Interviewer: The target is a DUF488 domain-containing protein: MRIYTIGFTKKSAEKFFGLLRTSKAATLVDVRLNNVSQLAAFAKRDDLKYFLGELCGMTYTHQPELAPTQPMLDDYKKQSTDWTTYEGQFLELMRHRSIEDVIPQELLDNAVLLCSEDKPHHCHRRLVAEYLAQHWDSVTIEHLV

Our first template, the design to beat, is an 82-residue minibinder: YTAESIYDNGEILNYLDSIIDKKALYYRGKGEDPYKVLLKIAKDFENFFKENGILSDDDIKEFLEMVKANTFLLARIAKIIN

This is the structural model for those sequences.
Amino acid sequence: MRIYTIGFTKKSAEKFFGLLRTSKAATLVDVRLNNVSQLAAFAKRDDLKYFLGELCGMTYTHQPELAPTQPMLDDYKKQSTDWTTYEGQFLELMRHRSIEDVIPQELLDNAVLLCSEDKPHHCHRRLVAEYLAQHWDSVTIEHLV
Amino acid sequence: YTAESIYDNGEILNYLDSIIDKKALYYRGKGEDPYKVLLKIAKDFENFFKENGILSDDDIKEFLEMVKANTFLLARIAKIIN
């Protein structure tokens, strides 16, 4: 199975939707805590869902169980914790939530995990993909950049 | 926080959205240029970030450039203040 990731910041709409269309992914899975902010431009939930359907033939779903908790994110972003500590906390959260059992595999097969950051390496979307790759058979991860 | 990470923070985004709504509603029917209102909102964001130590000066600048380039937000401001 193949799981993609993407971030929307620092991308034009043309680049963002071009990457998605070329991937031929079936679904965008939104893992943000807030998907309705006016600040998100083309990635605001209702606009994003419309553009995904019209430009990419993709469906949209929001899976907040794949997002960090607000306190965990705040501790990391305030530099009260470093990335290694945050990574461990997030992976334990995924284990506690049993996301490998709760999330249907068919939902993430040929799907794109969305959060805001341009690069995946310090973003929870990468940690979700890698966590599932350790629990599910034959997972390939591709970061759309 | 980095400029990009603000877009993942639900509580900060909710507060920033409230600043947008309050400022735009204040200018409703006053004939103001929507882009000037956007710049006033960007100033309010800058003050919020500085007062609360949320972003470095470089990250504030980067975030405000993304806000000023947001044509969806500008169109919404124009609709509200009309």

Where does it sit?

Designer: Its first helix meets target Phe8, Thr9, Lys10 and the Ser116 to Asp118 loop. Its second runs past target Gln70, Asn34 and Leu39, while binder Phe72 covers a hydrophobic patch. All structures and binding outcomes here are computed predictions, not measurements.

Interviewer: Is the binder mutant Glu11 to Tyr going to bind worse?

Designer: Yes, far worse in the prediction. Glu11 rests against target Gln70 and hydrogen bonds to it through its backbone. Tyrosine loses both contacts and only grazes target Asp74.

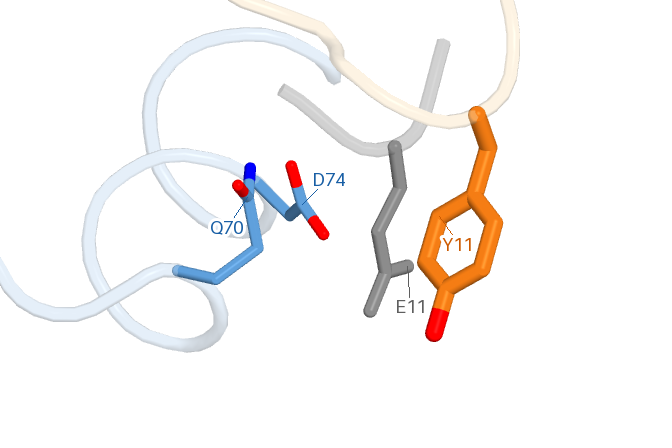
Glu11 to Tyr, with the old side chain gray, the new one orange, and target Gln70 and Asp74 blue. Each close-up shows one of several predicted models, with close polar atoms joined by dashes; the discussion ignores those that don't recur across predictions.

Interviewer: Claim: Ser5 to Asp beats the template. Agree or disagree?

Designer: Disagree; predicted binding is about equal. Aspartate adds a salt bridge to target Lys77, which serine already touches, but sits near negative target Glu117. The effects may cancel.

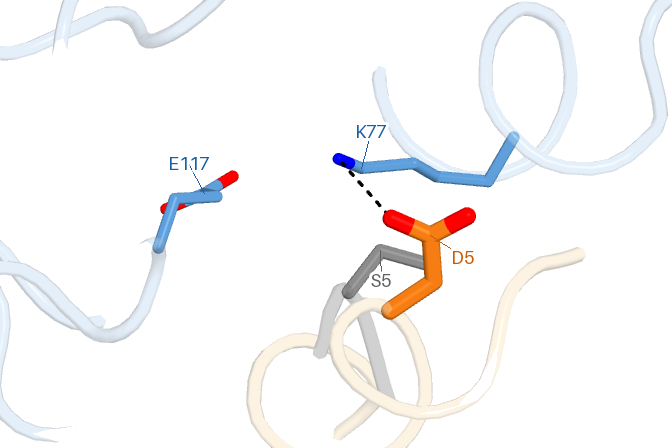
Ser5 to Asp, with target Lys77 and Glu117.

Interviewer: Is Gly10 to Ala with Arg76 to Tyr enhancing, neutral or detrimental?

Designer: Enhancing, as modelled, so this becomes the template. Alanine's added methyl reaches target Leu33. Tyrosine stays against target Gln38, giving up arginine's hydrogen bond but removing a positive charge near target Lys44. Either substitution could be responsible.

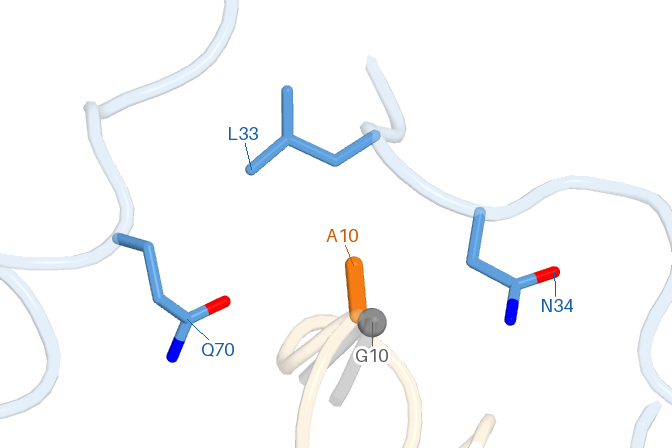
Gly10 to Ala, with target Leu33, Asn34 and Gln70.

Interviewer: Is the Tyr7 to Gln mutant a stronger binder?

Designer: No, it is predicted to be weaker. Tyrosine lies against target Phe8, Thr9 and Leu39. Glutamine keeps the first two and hydrogen bonds to the leucine's backbone, apparently a poor trade for the ring's packing.

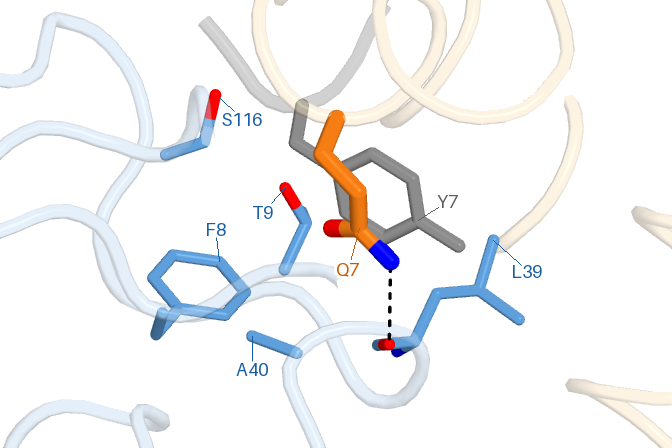
Tyr7 to Gln, with target Phe8, Thr9 and Leu39.

Interviewer: Does Asp8 to Glu improve binding, or is it a liability?

Designer: It improves predicted binding and joins the template. Both acids hydrogen bond to the backbone and side chain of target Ser116. Glutamate also nestles against that serine, so its extra methylene probably gives a better fit.

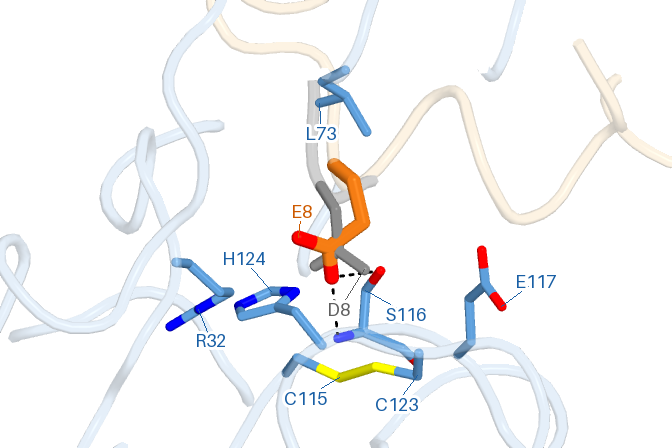
Asp8 to Glu, with target Arg32, Ser116 and Glu117.

Interviewer: What happens to affinity with Phe72 to Ala?

Designer: Computed affinity falls sharply. The ring covers target Ala41, Phe42 and Phe51, whereas alanine reaches only Ala41, presumably leaving the aromatic pair exposed.

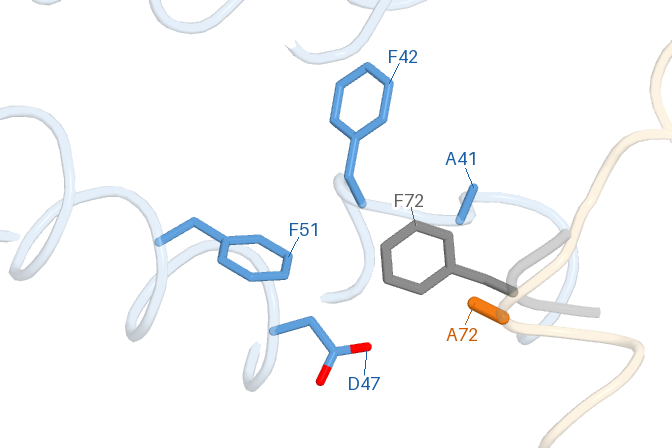
Phe72 to Ala, with target Ala41, Phe42 and Phe51.

Interviewer: Will the Glu4 to Pro mutant bind worse?

Designer: No, about equally in the prediction, and the template stands. Proline still touches target Lys10 but loses the salt bridge to it, along with hydrogen bonds to target Thr9 and Asp118. Binder Met66 now meets that threonine, which may compensate.

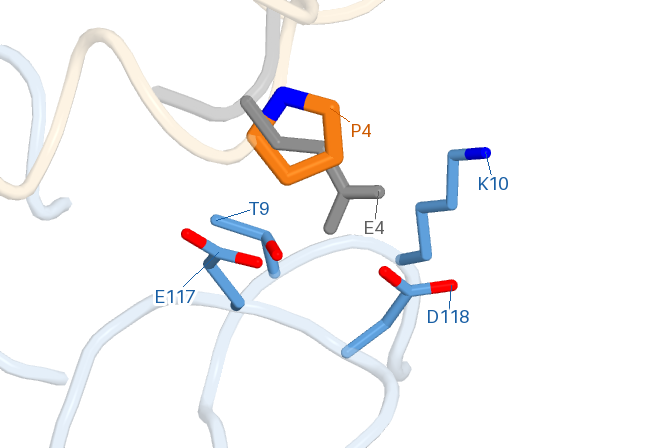
Glu4 to Pro, with target Thr9, Lys10 and Asp118.

Interviewer: Claim: Glu8 to Ser with Ala10 to Glu binds better. Agree?

Designer: Disagree; it is predicted to bind far worse. Serine seems too short to keep the hydrogen bonds to target Ser116, and position 10 trades target Leu33 for Asn34. The two effects cannot be separated.

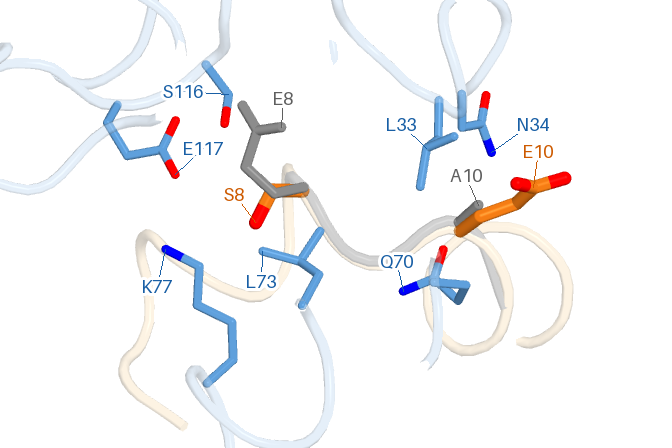
Glu8 to Ser and Ala10 to Glu, with target Leu33, Asn34 and Ser116.

Interviewer: How would you classify Tyr7 to Asn with Ala10 to Arg?

Designer: Strongly detrimental, as computed. The substitutions replace the ring against target Phe8 and the methyl against target Leu33, but the mutant cannot be placed reliably, so its contacts are unknown.

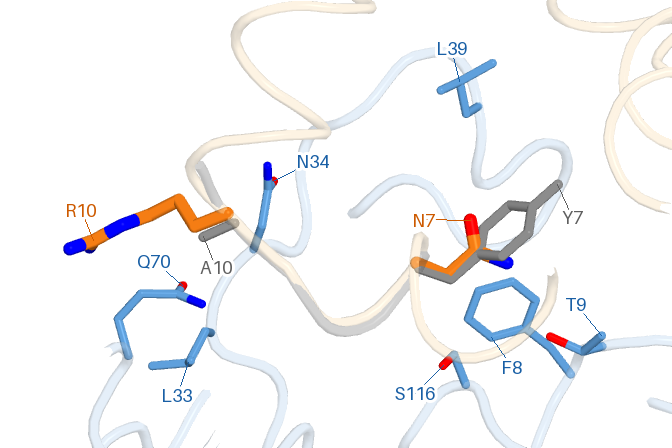
Tyr7 to Asn and Ala10 to Arg, with target Phe8, Leu33 and Leu39.

Interviewer: Does Glu8 to Phe make a stronger binder?

Designer: No, a far weaker one in the model. The ring finds target Arg32, Pro68, Leu73 and His124 but cannot make glutamate's hydrogen bonds to target Ser116. Filling this space seems no replacement for those bonds.

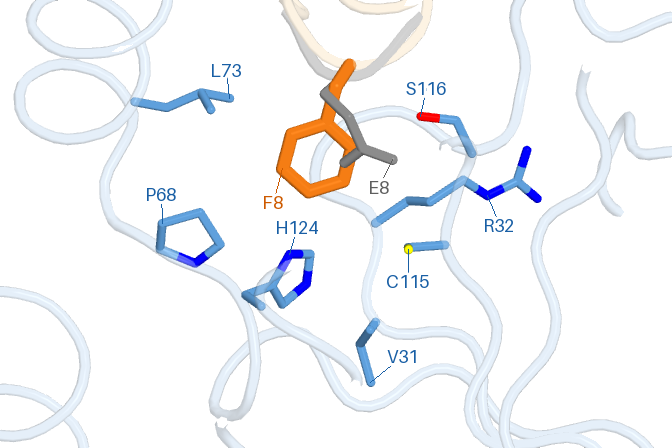
Glu8 to Phe, with target Arg32, Pro68, Leu73, Ser116 and His124.

Interviewer: Is Asp17 to Leu with Asn70 to Glu an improvement or a liability?

Designer: A large predicted liability. In the template, Asp17 hydrogen bonds to target Ser37 and the Gln38 backbone, and Asn70 to the backbone of target Gln38 and Leu39. Disturbing these bonds may be costly, but no trustworthy arrangement emerges to show it.

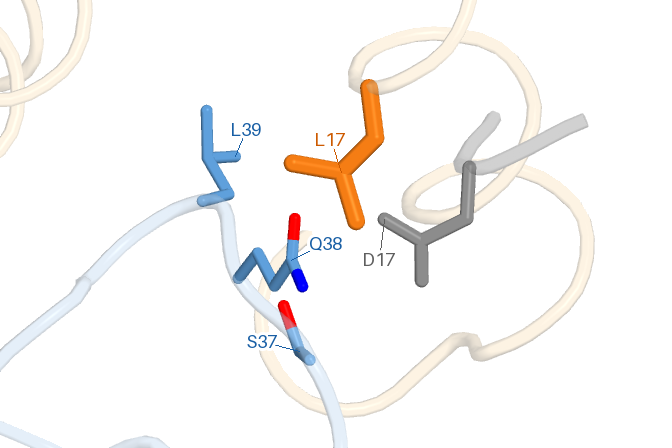
Asp17 to Leu, with target Ser37, Gln38 and Leu39.

Interviewer: What does Asn9 to Asp do to affinity?

Designer: Predicted affinity rises, and this becomes the template. Asparagine hydrogen bonds to target Gln70 and Asp74. Aspartate keeps the first bond and gains a salt bridge to target Lys77, which apparently outweighs repulsion from Asp74. Binder Ile54 also comes against that lysine.

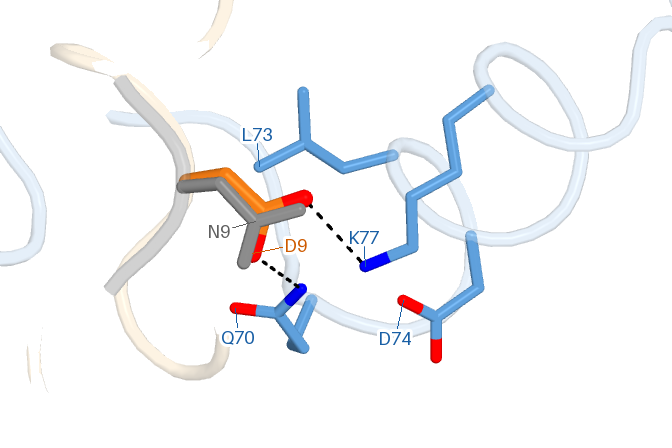
Asn9 to Asp, with target Gln70, Asp74 and Lys77.

Interviewer: Is the Glu4 to Asp mutant going to bind worse?

Designer: No, modelled binding is about equal, so Glu4 stays. The shorter acid preserves the salt bridge to target Lys10 and the hydrogen bonds to target Thr9 and Asp118.

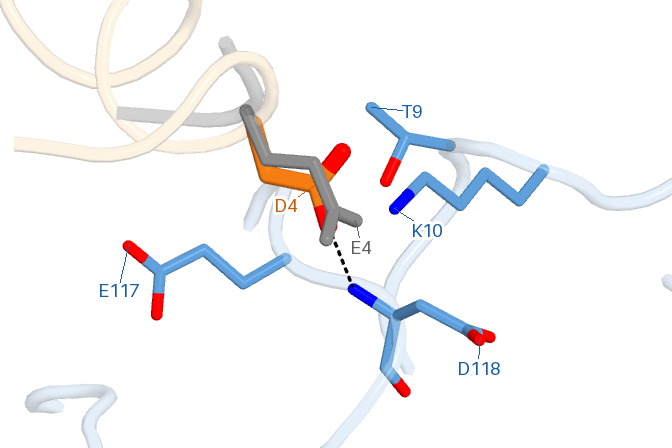
Glu4 to Asp, with target Thr9, Lys10 and Asp118.

Interviewer: Claim: Tyr7 to Trp with Ile20 to Met beats the template. Agree?

Designer: Disagree; predicted binding is worse. Tryptophan keeps tyrosine's partners, adding target Ala40 and a hydrogen bond to the target Leu39 backbone. Position 20 leaves that leucine for target Gln38. The contacts do not clearly explain the decline, and neither substitution can be singled out.

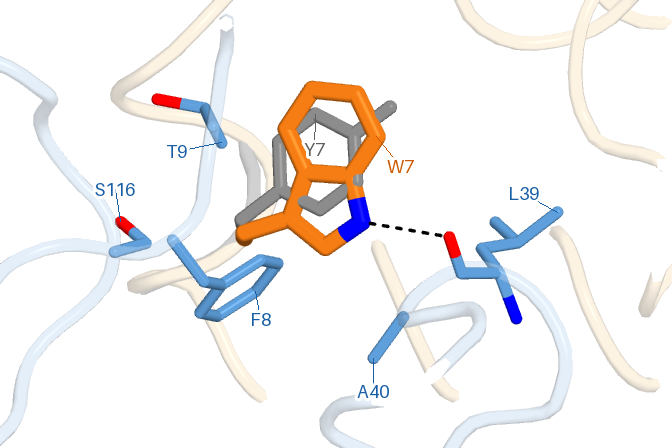
Tyr7 to Trp, with target Phe8, Leu39 and Ala40.

Interviewer: Is Ser5 to Arg with Asn70 to Tyr enhancing, neutral or detrimental?

Designer: Highly detrimental to computed affinity. Where serine only brushes target Glu117, arginine forms a salt bridge, and it also bonds to the target His122 backbone. Tyrosine touches target Leu39 but loses asparagine's hydrogen bond to its backbone. That loss may matter, though arginine could also be responsible.

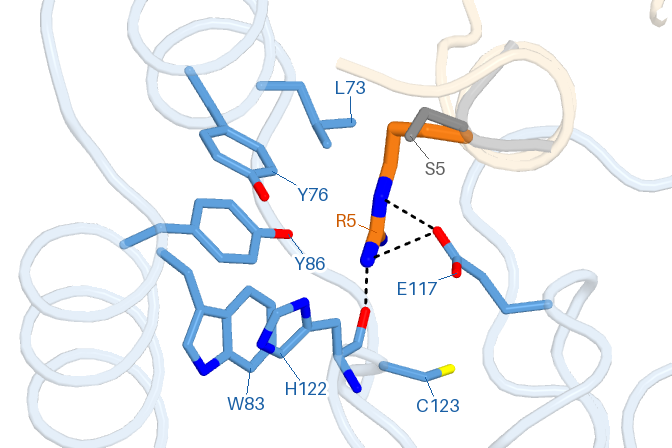
Ser5 to Arg, with target Glu117 and His122.

Interviewer: Is the Glu11 to Ile mutant a stronger binder?

Designer: No, it is expected to bind about as well, and is not kept. Isoleucine retains both contacts with target Gln70 that tyrosine loses, suggesting they matter more than charge here.

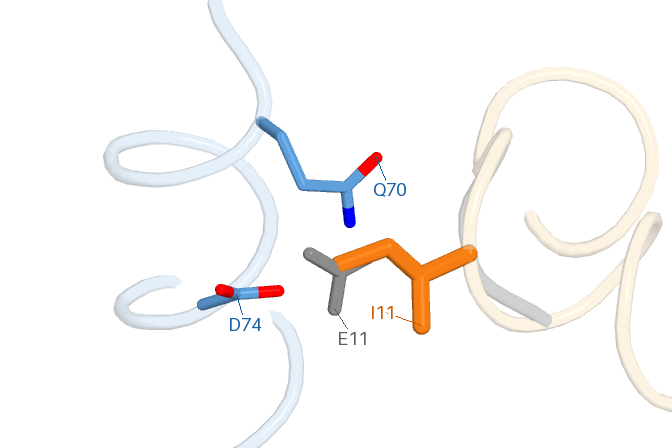
Glu11 to Ile, with target Gln70 and Asp74.

Interviewer: Which design is best overall?

Designer: The one carrying Asp8 to Glu, Asn9 to Asp, Gly10 to Ala and Arg76 to Tyr. Its interface is confidently modelled, and its predicted binding is far better than at the start: YTAESIYEDAEILNYLDSIIDKKALYYRGKGEDPYKVLLKIAKDFENFFKENGILSDDDIKEFLEMVKANTFLLAYIAKIIN

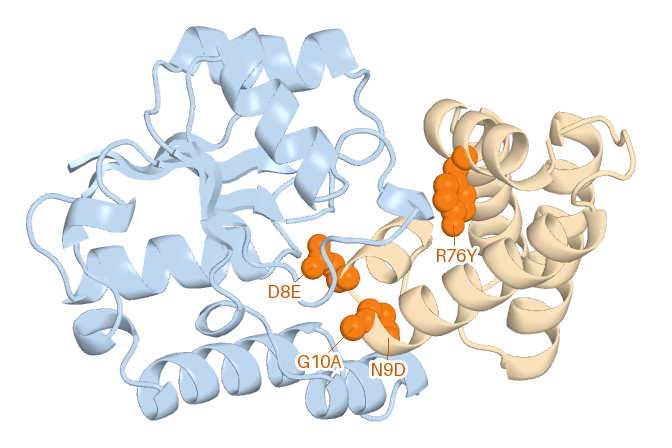
The final complex, with the target pale blue, the binder pale orange and the changed side chains as orange spheres.

Interviewer: What does this target want from a binder?

Designer: The predictions favor two aromatic anchors: binder Tyr7 against target Phe8 and Leu39, and binder Phe72 over target Phe42 and Phe51. They favor glutamate at binder position 8 for target Ser116, and aspartate at 9 for target Lys77. Binder Ala10 and Tyr76 are supported as a pair. Binder Asp17 and Asn70 seem worth keeping for their hydrogen bonds to the target backbone, though that evidence comes from double mutants.

Binder position 4 tolerates proline or aspartate, 5 accepts aspartate, and 11 accepts isoleucine. The predictions argue against removing the ring at 7 or 72, or introducing one at 8 or 11, where it displaces existing hydrogen bonds.